Antibody substitutions at the acidic tail of a tetratricopeptide repeat protein

A lone tyrosine sits among acidic residues at the C-terminus of the target, a tetratricopeptide repeat protein from Acidobacteriota. This tail and the neighbouring helices, which carry both arginines and glutamates, form the site considered here. The binder is an antibody Fv.

Target sequence: MATSRIDAFKQMLSGDPDNANVRFGLANEYLKAEQYQEAVEELERYLQLADDEGAAYGMLARALEQLGQRSRAREAYEQGITAAEAHNHPTMAGEYRMTLETEYED

Starting design: VH: QVQLVQSGAEVKKPGASVKVSCKASGYTFTDLRFNWMRQAPGQGLEWMGWIKQKIRFIKYADKFQGRVTFTLDTSISTAYMELSRLRSDDTAVYYCARRGDDDDKGLAYWGQGTLVTVSS VL: DVVMTQSPLSLPVTLGQPASISCRSSQSILNRFGYTFLHWYLQKPGQSPQLLIYKVSNRASGVPDRFSGSGSGTDFTLKISRVEAEDVGVYYCMQKLGGLYTFGQGTKLEIK

Modelled complex:
Amino acid sequence: MATSRIDAFKQMLSGDPDNANVRFGLANEYLKAEQYQEAVEELERYLQLADDEGAAYGMLARALEQLGQRSRAREAYEQGITAAEAHNHPTMAGEYRMTLETEYED
Amino acid sequence: QVQLVQSGAEVKKPGASVKVSCKASGYTFTDLRFNWMRQAPGQGLEWMGWIKQKIRFIKYADKFQGRVTFTLDTSISTAYMELSRLRSDDTAVYYCARRGDDDDKGLAYWGQGTLVTVSS
Amino acid sequence: DVVMTQSPLSLPVTLGQPASISCRSSQSILNRFGYTFLHWYLQKPGQSPQLLIYKVSNRASGVPDRFSGSGSGTDFTLKISRVEAEDVGVYYCMQKLGGLYTFGQGTKLEIK
Repeated sequence: MATSRIDAFKQMLSGDPDNANVRFGLANEYLKAEQYQEAVEELERYLQLADDEGAAYGMLARALEQLGQRSRAREAYEQGITAAEAHNHPTMAGEYRMTLETEYED
Repeated sequence: QVQLVQSGAEVKKPGASVKVSCKASGYTFTDLRFNWMRQAPGQGLEWMGWIKQKIRFIKYADKFQGRVTFTLDTSISTAYMELSRLRSDDTAVYYCARRGDDDDKGLAYWGQGTLVTVSS
Repeated sequence: DVVMTQSPLSLPVTLGQPASISCRSSQSILNRFGYTFLHWYLQKPGQSPQLLIYKVSNRASGVPDRFSGSGSGTDFTLKISRVEAEDVGVYYCMQKLGGLYTFGQGTKLEIK
């Protein structure tokens, strides 16, 4: 019986539930599968475990947008700006600012 | 409950500057962010721009670019709008406003307005 | 950029009768996510503006159900099913597109 990539990551987590890299990998597989609610849950756990440099906040925001959860998406973009600037990623921060400027209420 | 309280009326001569303050009280918002508008006597509302402290992002309406400056004093939850090189057609009531912490619901909170009169 | 045009600019209404205010944009204000940031404000005499309707048709907290908003694309309407004395003031539509806000000119509602 073939094991899906999602099932493989979930098995890895059963033995190591606070593995940030595995949670990030699982979130990415959920995004590929368009399972946005599950992706959001894994990304939020990942962000509790790791000092993300901004990219996971953007992934989280976009998944939340797919779920129609715009207030949470805006907050994720704002946190992404803070993280990206703290880690010297000005292009990423600029992209999140542009999205907030054009697509969200101020 | 929630209040945006603005500084009092001012009378200025052409060429001067004015600085209007807007203090948030009665509720602590998650960050400092404000929109500024003005309304000339008998005229409609005009948007001047916004400032967001948390993401360090300021936008000025093109009409006011180069003459207006937005600043914040986070220690006293106060925003400032300074307009320079005043002209008689800058006579207006100036408003600060902001959205609530909910997204996409327009400007829920408005200051009481500050009359700025520019006359020679 | 976007110009918002309201009509009528002056609206005398008999108490208890309906009122309708039009707001038209110079271009579509639908953003790339399918949202329309078109809001309605009432400025009562001597007061600051207050939010009535957000995103075309959603009533703000505490706003009576006699107020309703509708529209899409470039044409938007605020309706008051039965005008009351407390509804007197100037009504503004406001939009956001591309990071810029603009207001309509205002519609002054009066009781005749």

All structures and binding outcomes here come from prediction, and none is measured. Numbering runs sequentially along each chain and follows no antibody convention. Each trial modifies the current lead, the best design so far. Initially that is the starting design, which cannot be placed reliably on the target.

Trial 1. Heavy-chain D101Y, in CDR-H3, is predicted to be harmful. It trades a negative charge for an aromatic ring, but neither version has a dependable pose, so contacts cannot explain the result. The starting design remains the current lead.

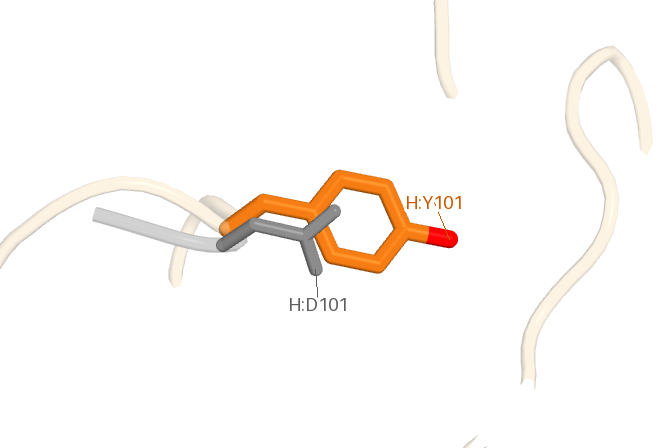
Heavy-chain D101Y, with the old binder overlaid on the new pose, shows the old side chain in gray and the new in orange, with no target residue (blue in close-ups) near enough to draw. The close-ups each come from a single predicted structure, whose polar contacts are dashed; the text follows the consensus of the predictions, so the two can differ.

Trial 2. Heavy-chain G106N, also in CDR-H3, is expected to hurt and is dropped. Asparagine allows less backbone freedom than glycine, but with the placement still uncertain, the cause is unknown.

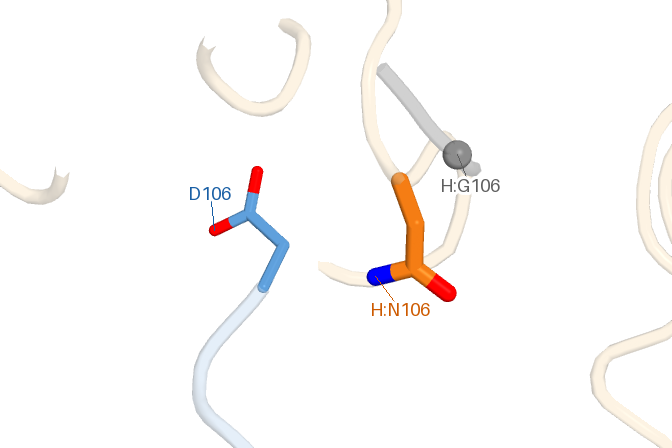
Heavy-chain G106N near target Asp106, with the old binder overlaid on the new pose.

Trial 3. For heavy-chain D101E and D103W together, the predicted effect is negative. One CDR-H3 aspartate becomes a longer acid and another a bulky aromatic. No trustworthy pose emerges to help apportion blame, and neither is kept.

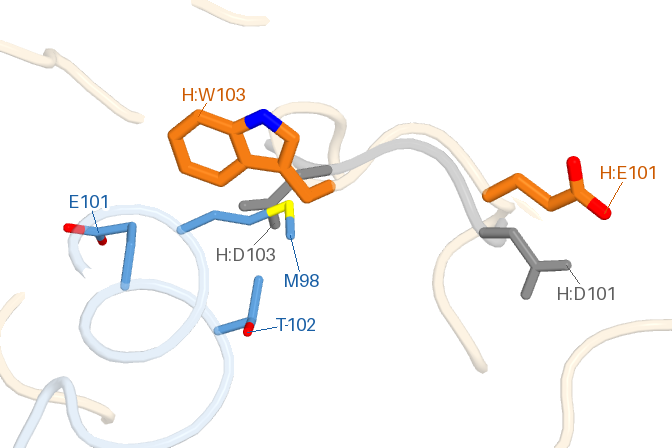
Heavy-chain D103W and D101E near target Met98, Glu101 and Thr102, with the old binder overlaid on the new pose.

Trial 4. Light-chain K96F, in CDR-L3, is predicted to strengthen binding greatly and enters the current lead. The antibody now has a well-defined pose, with the phenylalanine against target Thr102, Tyr104 and Glu105. A neutral ring plausibly settles against the tail more easily than lysine, whose charge is costly to bury.

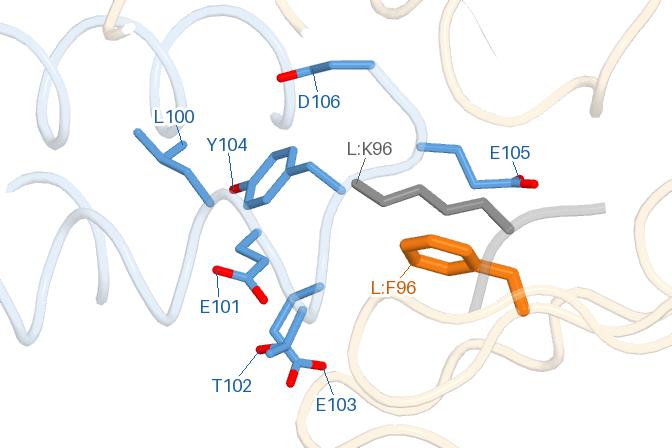
Light-chain K96F beside the target stretch from Leu100 to Asp106.

Trial 5. Light-chain Y101R, in CDR-L3, is predicted to weaken binding and is set aside. The tyrosine's hydrogen bond to target Glu105 gives way to a salt bridge, plus a hydrogen bond to the target Asp106 backbone. Nearby, heavy-chain Arg33 pairs with that aspartate but loses hydrogen bonds to the backbone of target Glu101 and Tyr104. This rearrangement may cost more than it returns.

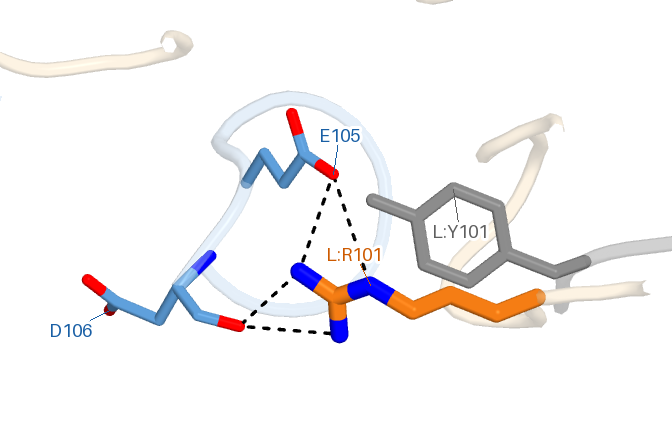
Light-chain Y101R with target Glu105 and Asp106.

Trial 6. Heavy-chain D104A, in CDR-H3, is expected to hurt badly. The aspartate forms a salt bridge with target Arg70, whereas alanine only grazes target Glu105. The neighbouring bridge from heavy-chain Asp103 to target Arg74 also disappears, suggesting that Asp104 holds the loop against this basic patch. The aspartate stays.

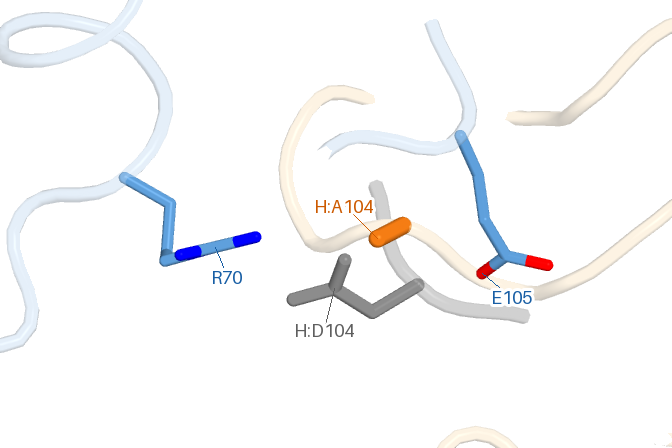
Heavy-chain D104A with target Arg70 and Glu105.

Trial 7. Heavy-chain F57S, in CDR-H2, combined with light-chain Y101R is predicted to be helpful, and both join the current lead. The phenylalanine rests on target Arg97, while serine instead hydrogen-bonds to target Glu101. The new arginine engages the tail as in trial 5. Since Y101R alone is unfavourable, the serine makes the difference here, perhaps because a small hydroxyl suits these charged surroundings. F57S is untested by itself.

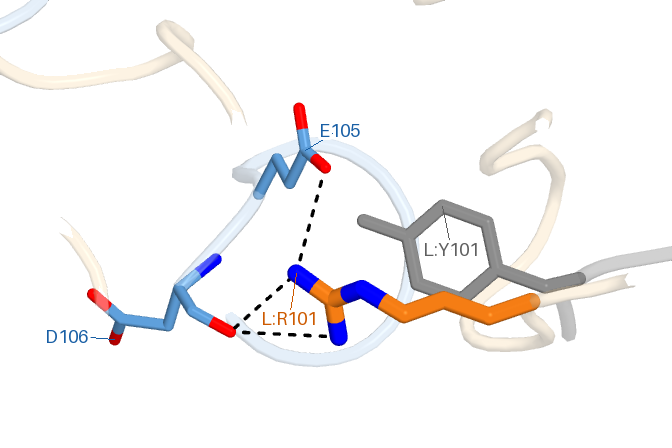
Light-chain Y101R beside target Glu105 and Asp106.

Trial 8. With light-chain Y35N in CDR-L1 and light-chain F96K, the predicted effect is negative, and both are discarded. Asparagine gives up most of the tyrosine's contact with target Arg70. Lysine replaces the ring's packing with salt bridges to target Glu105 and Asp106 and hydrogen bonds to the target backbone. These may not repay the cost of stripping water from the charges, although either substitution could be responsible.

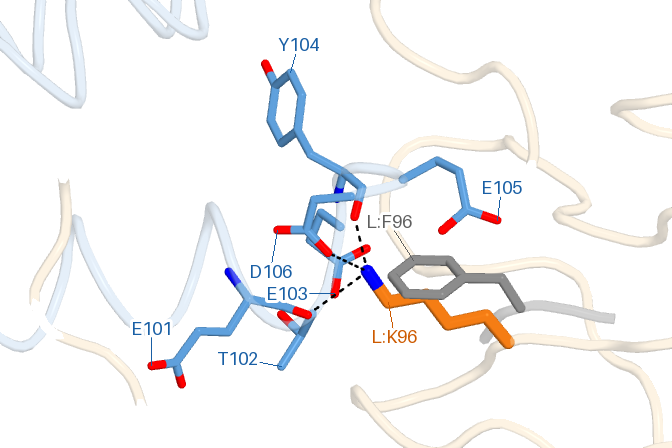
Light-chain F96K along target residues Glu101 to Asp106.

Trial 9. Heavy-chain D103E with light-chain F96S is predicted to be harmless but no better, leaving the current lead unchanged. Glutamate preserves the hydrogen bond to target Ser71 and the salt bridge to target Arg74. Serine covers less of the tail than phenylalanine but hydrogen-bonds to target Glu105. Unless the two substitutions offset each other, light-chain position 96 may depend more on avoiding lysine than on having a ring.

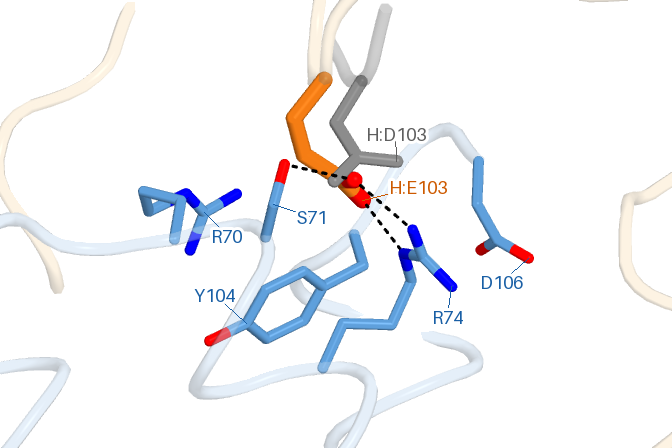
Heavy-chain D103E among target Arg70, Ser71, Arg74, Tyr104 and Asp106.

Trial 10. Heavy-chain I55N, in CDR-H2, is predicted to weaken binding. Isoleucine lies against target Ile81 and Leu100, and its backbone hydrogen-bonds to target Arg97. Asparagine merely rests against that arginine. A polar amide is probably a poor match for this hydrophobic patch, and isoleucine is retained.

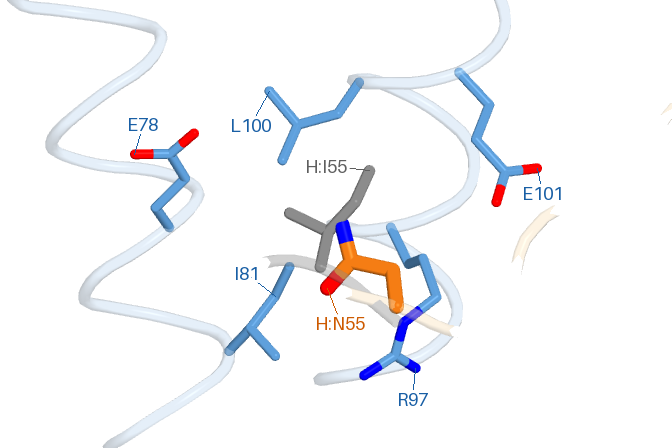
Heavy-chain I55N with target Ile81, Arg97, Leu100 and their neighbours.

Trial 11. Light-chain R32K, in CDR-L1, is expected to make little difference and is not adopted. Lysine still touches target Glu103 but lacks the arginine's salt bridge to it. Light-chain Asn31 gains a hydrogen bond to the same glutamate, which may compensate.

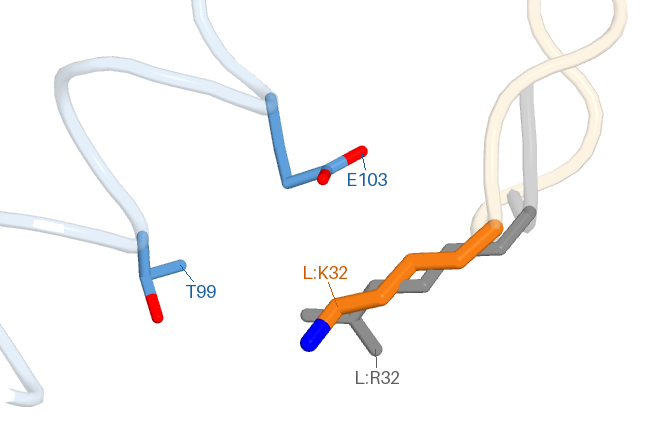
Light-chain R32K with target Thr99 and Glu103.

Trial 12. For light-chain M94F, in CDR-L3, the predicted effect is neutral, and methionine stays. Both side chains only brush target Glu105, which may explain the tolerance. Light-chain Arg101 loses its packing and salt bridge with that glutamate at no apparent cost.

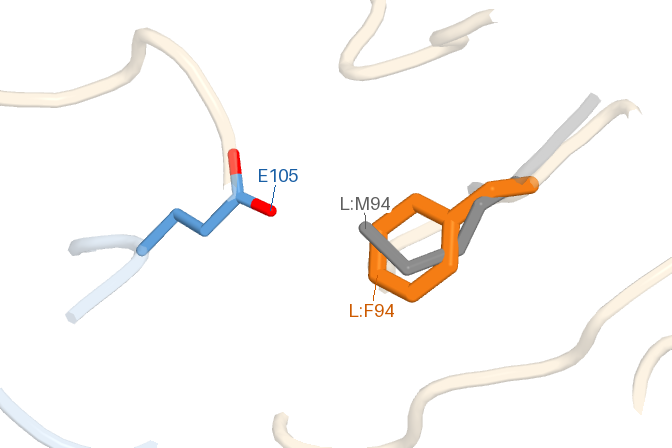
Light-chain M94F near target Glu105.

Trial 13. Heavy-chain R33S, in CDR-H1, is expected to help and is carried into the current lead. Arginine forms a salt bridge with target Asp106 but also sits close to the positive target Arg74. Serine keeps contact with the aspartate without either charge interaction, and heavy-chain Lys52 gains hydrogen bonds to the backbone of target Leu100 and Tyr104. Relief of repulsion and crowding plausibly outweighs the lost bridge.

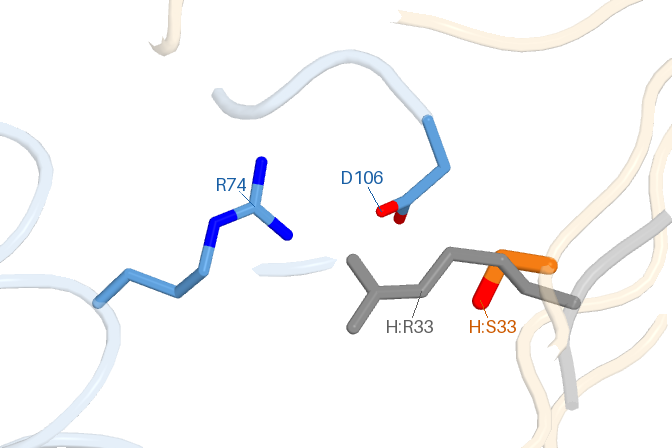
Heavy-chain R33S with target Arg74 and Asp106.

Trial 14. Heavy-chain I55E with light-chain G99R, in CDR-L3, is predicted to be very harmful, and neither is kept. Glutamate loses the isoleucine's contact with target Ile81 and brings a negative charge near target Glu78. Arginine gains a salt bridge to target Glu101 but forfeits the glycine's backbone-to-backbone hydrogen bond with target Thr102. Both changes could contribute, and their shares cannot be separated.

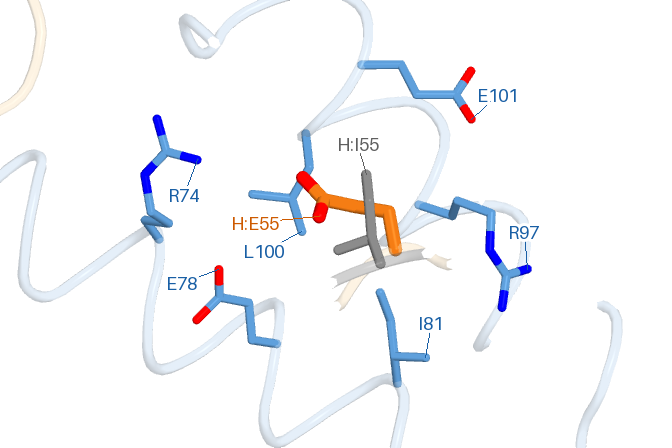
Heavy-chain I55E with target Glu78, Ile81, Arg97, Leu100 and their neighbours.

Trial 15. Light-chain F96Y is predicted to leave binding about the same, so phenylalanine remains. Tyrosine still lies against target Tyr104 and Glu105. It exchanges packing on target Thr102 and Glu103 for hydrogen bonds to the backbone of target Glu101 and Tyr104, apparently an even trade.

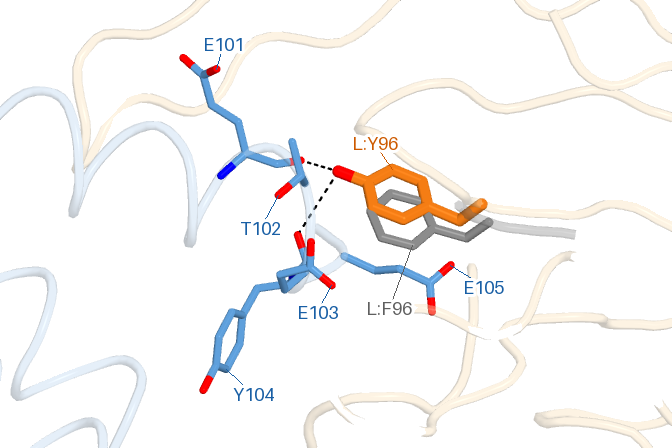
Light-chain F96Y along target residues Glu101 to Glu105.

Trial 16. Heavy-chain D104K is predicted to weaken binding sharply and is rejected. The salt bridge to target Arg70 vanishes, lysine finds no stable partner on the target, and heavy-chain Asp103 loses a hydrogen bond to target Ser71. Because alanine also fares badly here, loss of the acid is the likely common cause, with repulsion a possible addition.

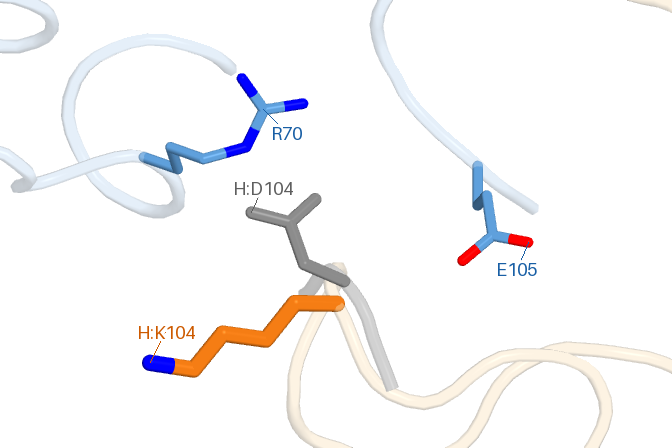
Heavy-chain D104K with target Arg70 and Glu105.

The best design overall comes from trial 13 and is predicted to bind far better than the start, with a confidently modelled interface. It carries heavy-chain R33S and F57S and light-chain K96F and Y101R.

Final design: VH: QVQLVQSGAEVKKPGASVKVSCKASGYTFTDLSFNWMRQAPGQGLEWMGWIKQKIRSIKYADKFQGRVTFTLDTSISTAYMELSRLRSDDTAVYYCARRGDDDDKGLAYWGQGTLVTVSS VL: DVVMTQSPLSLPVTLGQPASISCRSSQSILNRFGYTFLHWYLQKPGQSPQLLIYKVSNRASGVPDRFSGSGSGTDFTLKISRVEAEDVGVYYCMQFLGGLRTFGQGTKLEIK

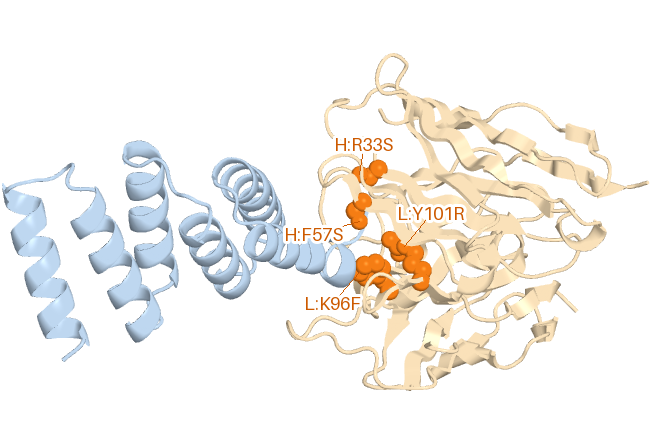
The whole final complex, with the target pale blue, the binder pale orange and side chains that differ from the start as orange spheres.

Against the target's helices, the predictions favour matching each patch separately. Target Arg70 and Arg74 call for acids, with aspartate at heavy-chain 104 and aspartate or possibly glutamate at heavy-chain 103. Target Ile81 and Leu100 suit a hydrophobic side chain such as isoleucine at heavy-chain 55. Small, neutral serine is preferred at heavy-chain 33 and, at least alongside light-chain Arg101, at heavy-chain 57.

Along the tail, the predictions favour an uncharged residue at light-chain 96: phenylalanine, tyrosine or perhaps serine. Glycine is the cautious choice at light-chain 99, while light-chain 32 tolerates lysine and 94 tolerates phenylalanine. In the final model, heavy-chain Lys52 and Arg99 pair with target Asp106, though neither is tested by substitution.

The predictions argue against removing the acid at heavy-chain 104, making heavy-chain 55 polar, or placing positive residues simply because the tail is acidic. Lysine at light-chain 96 and arginine at heavy-chain 33 can both form salt bridges there, yet neutral replacements are predicted to bind better.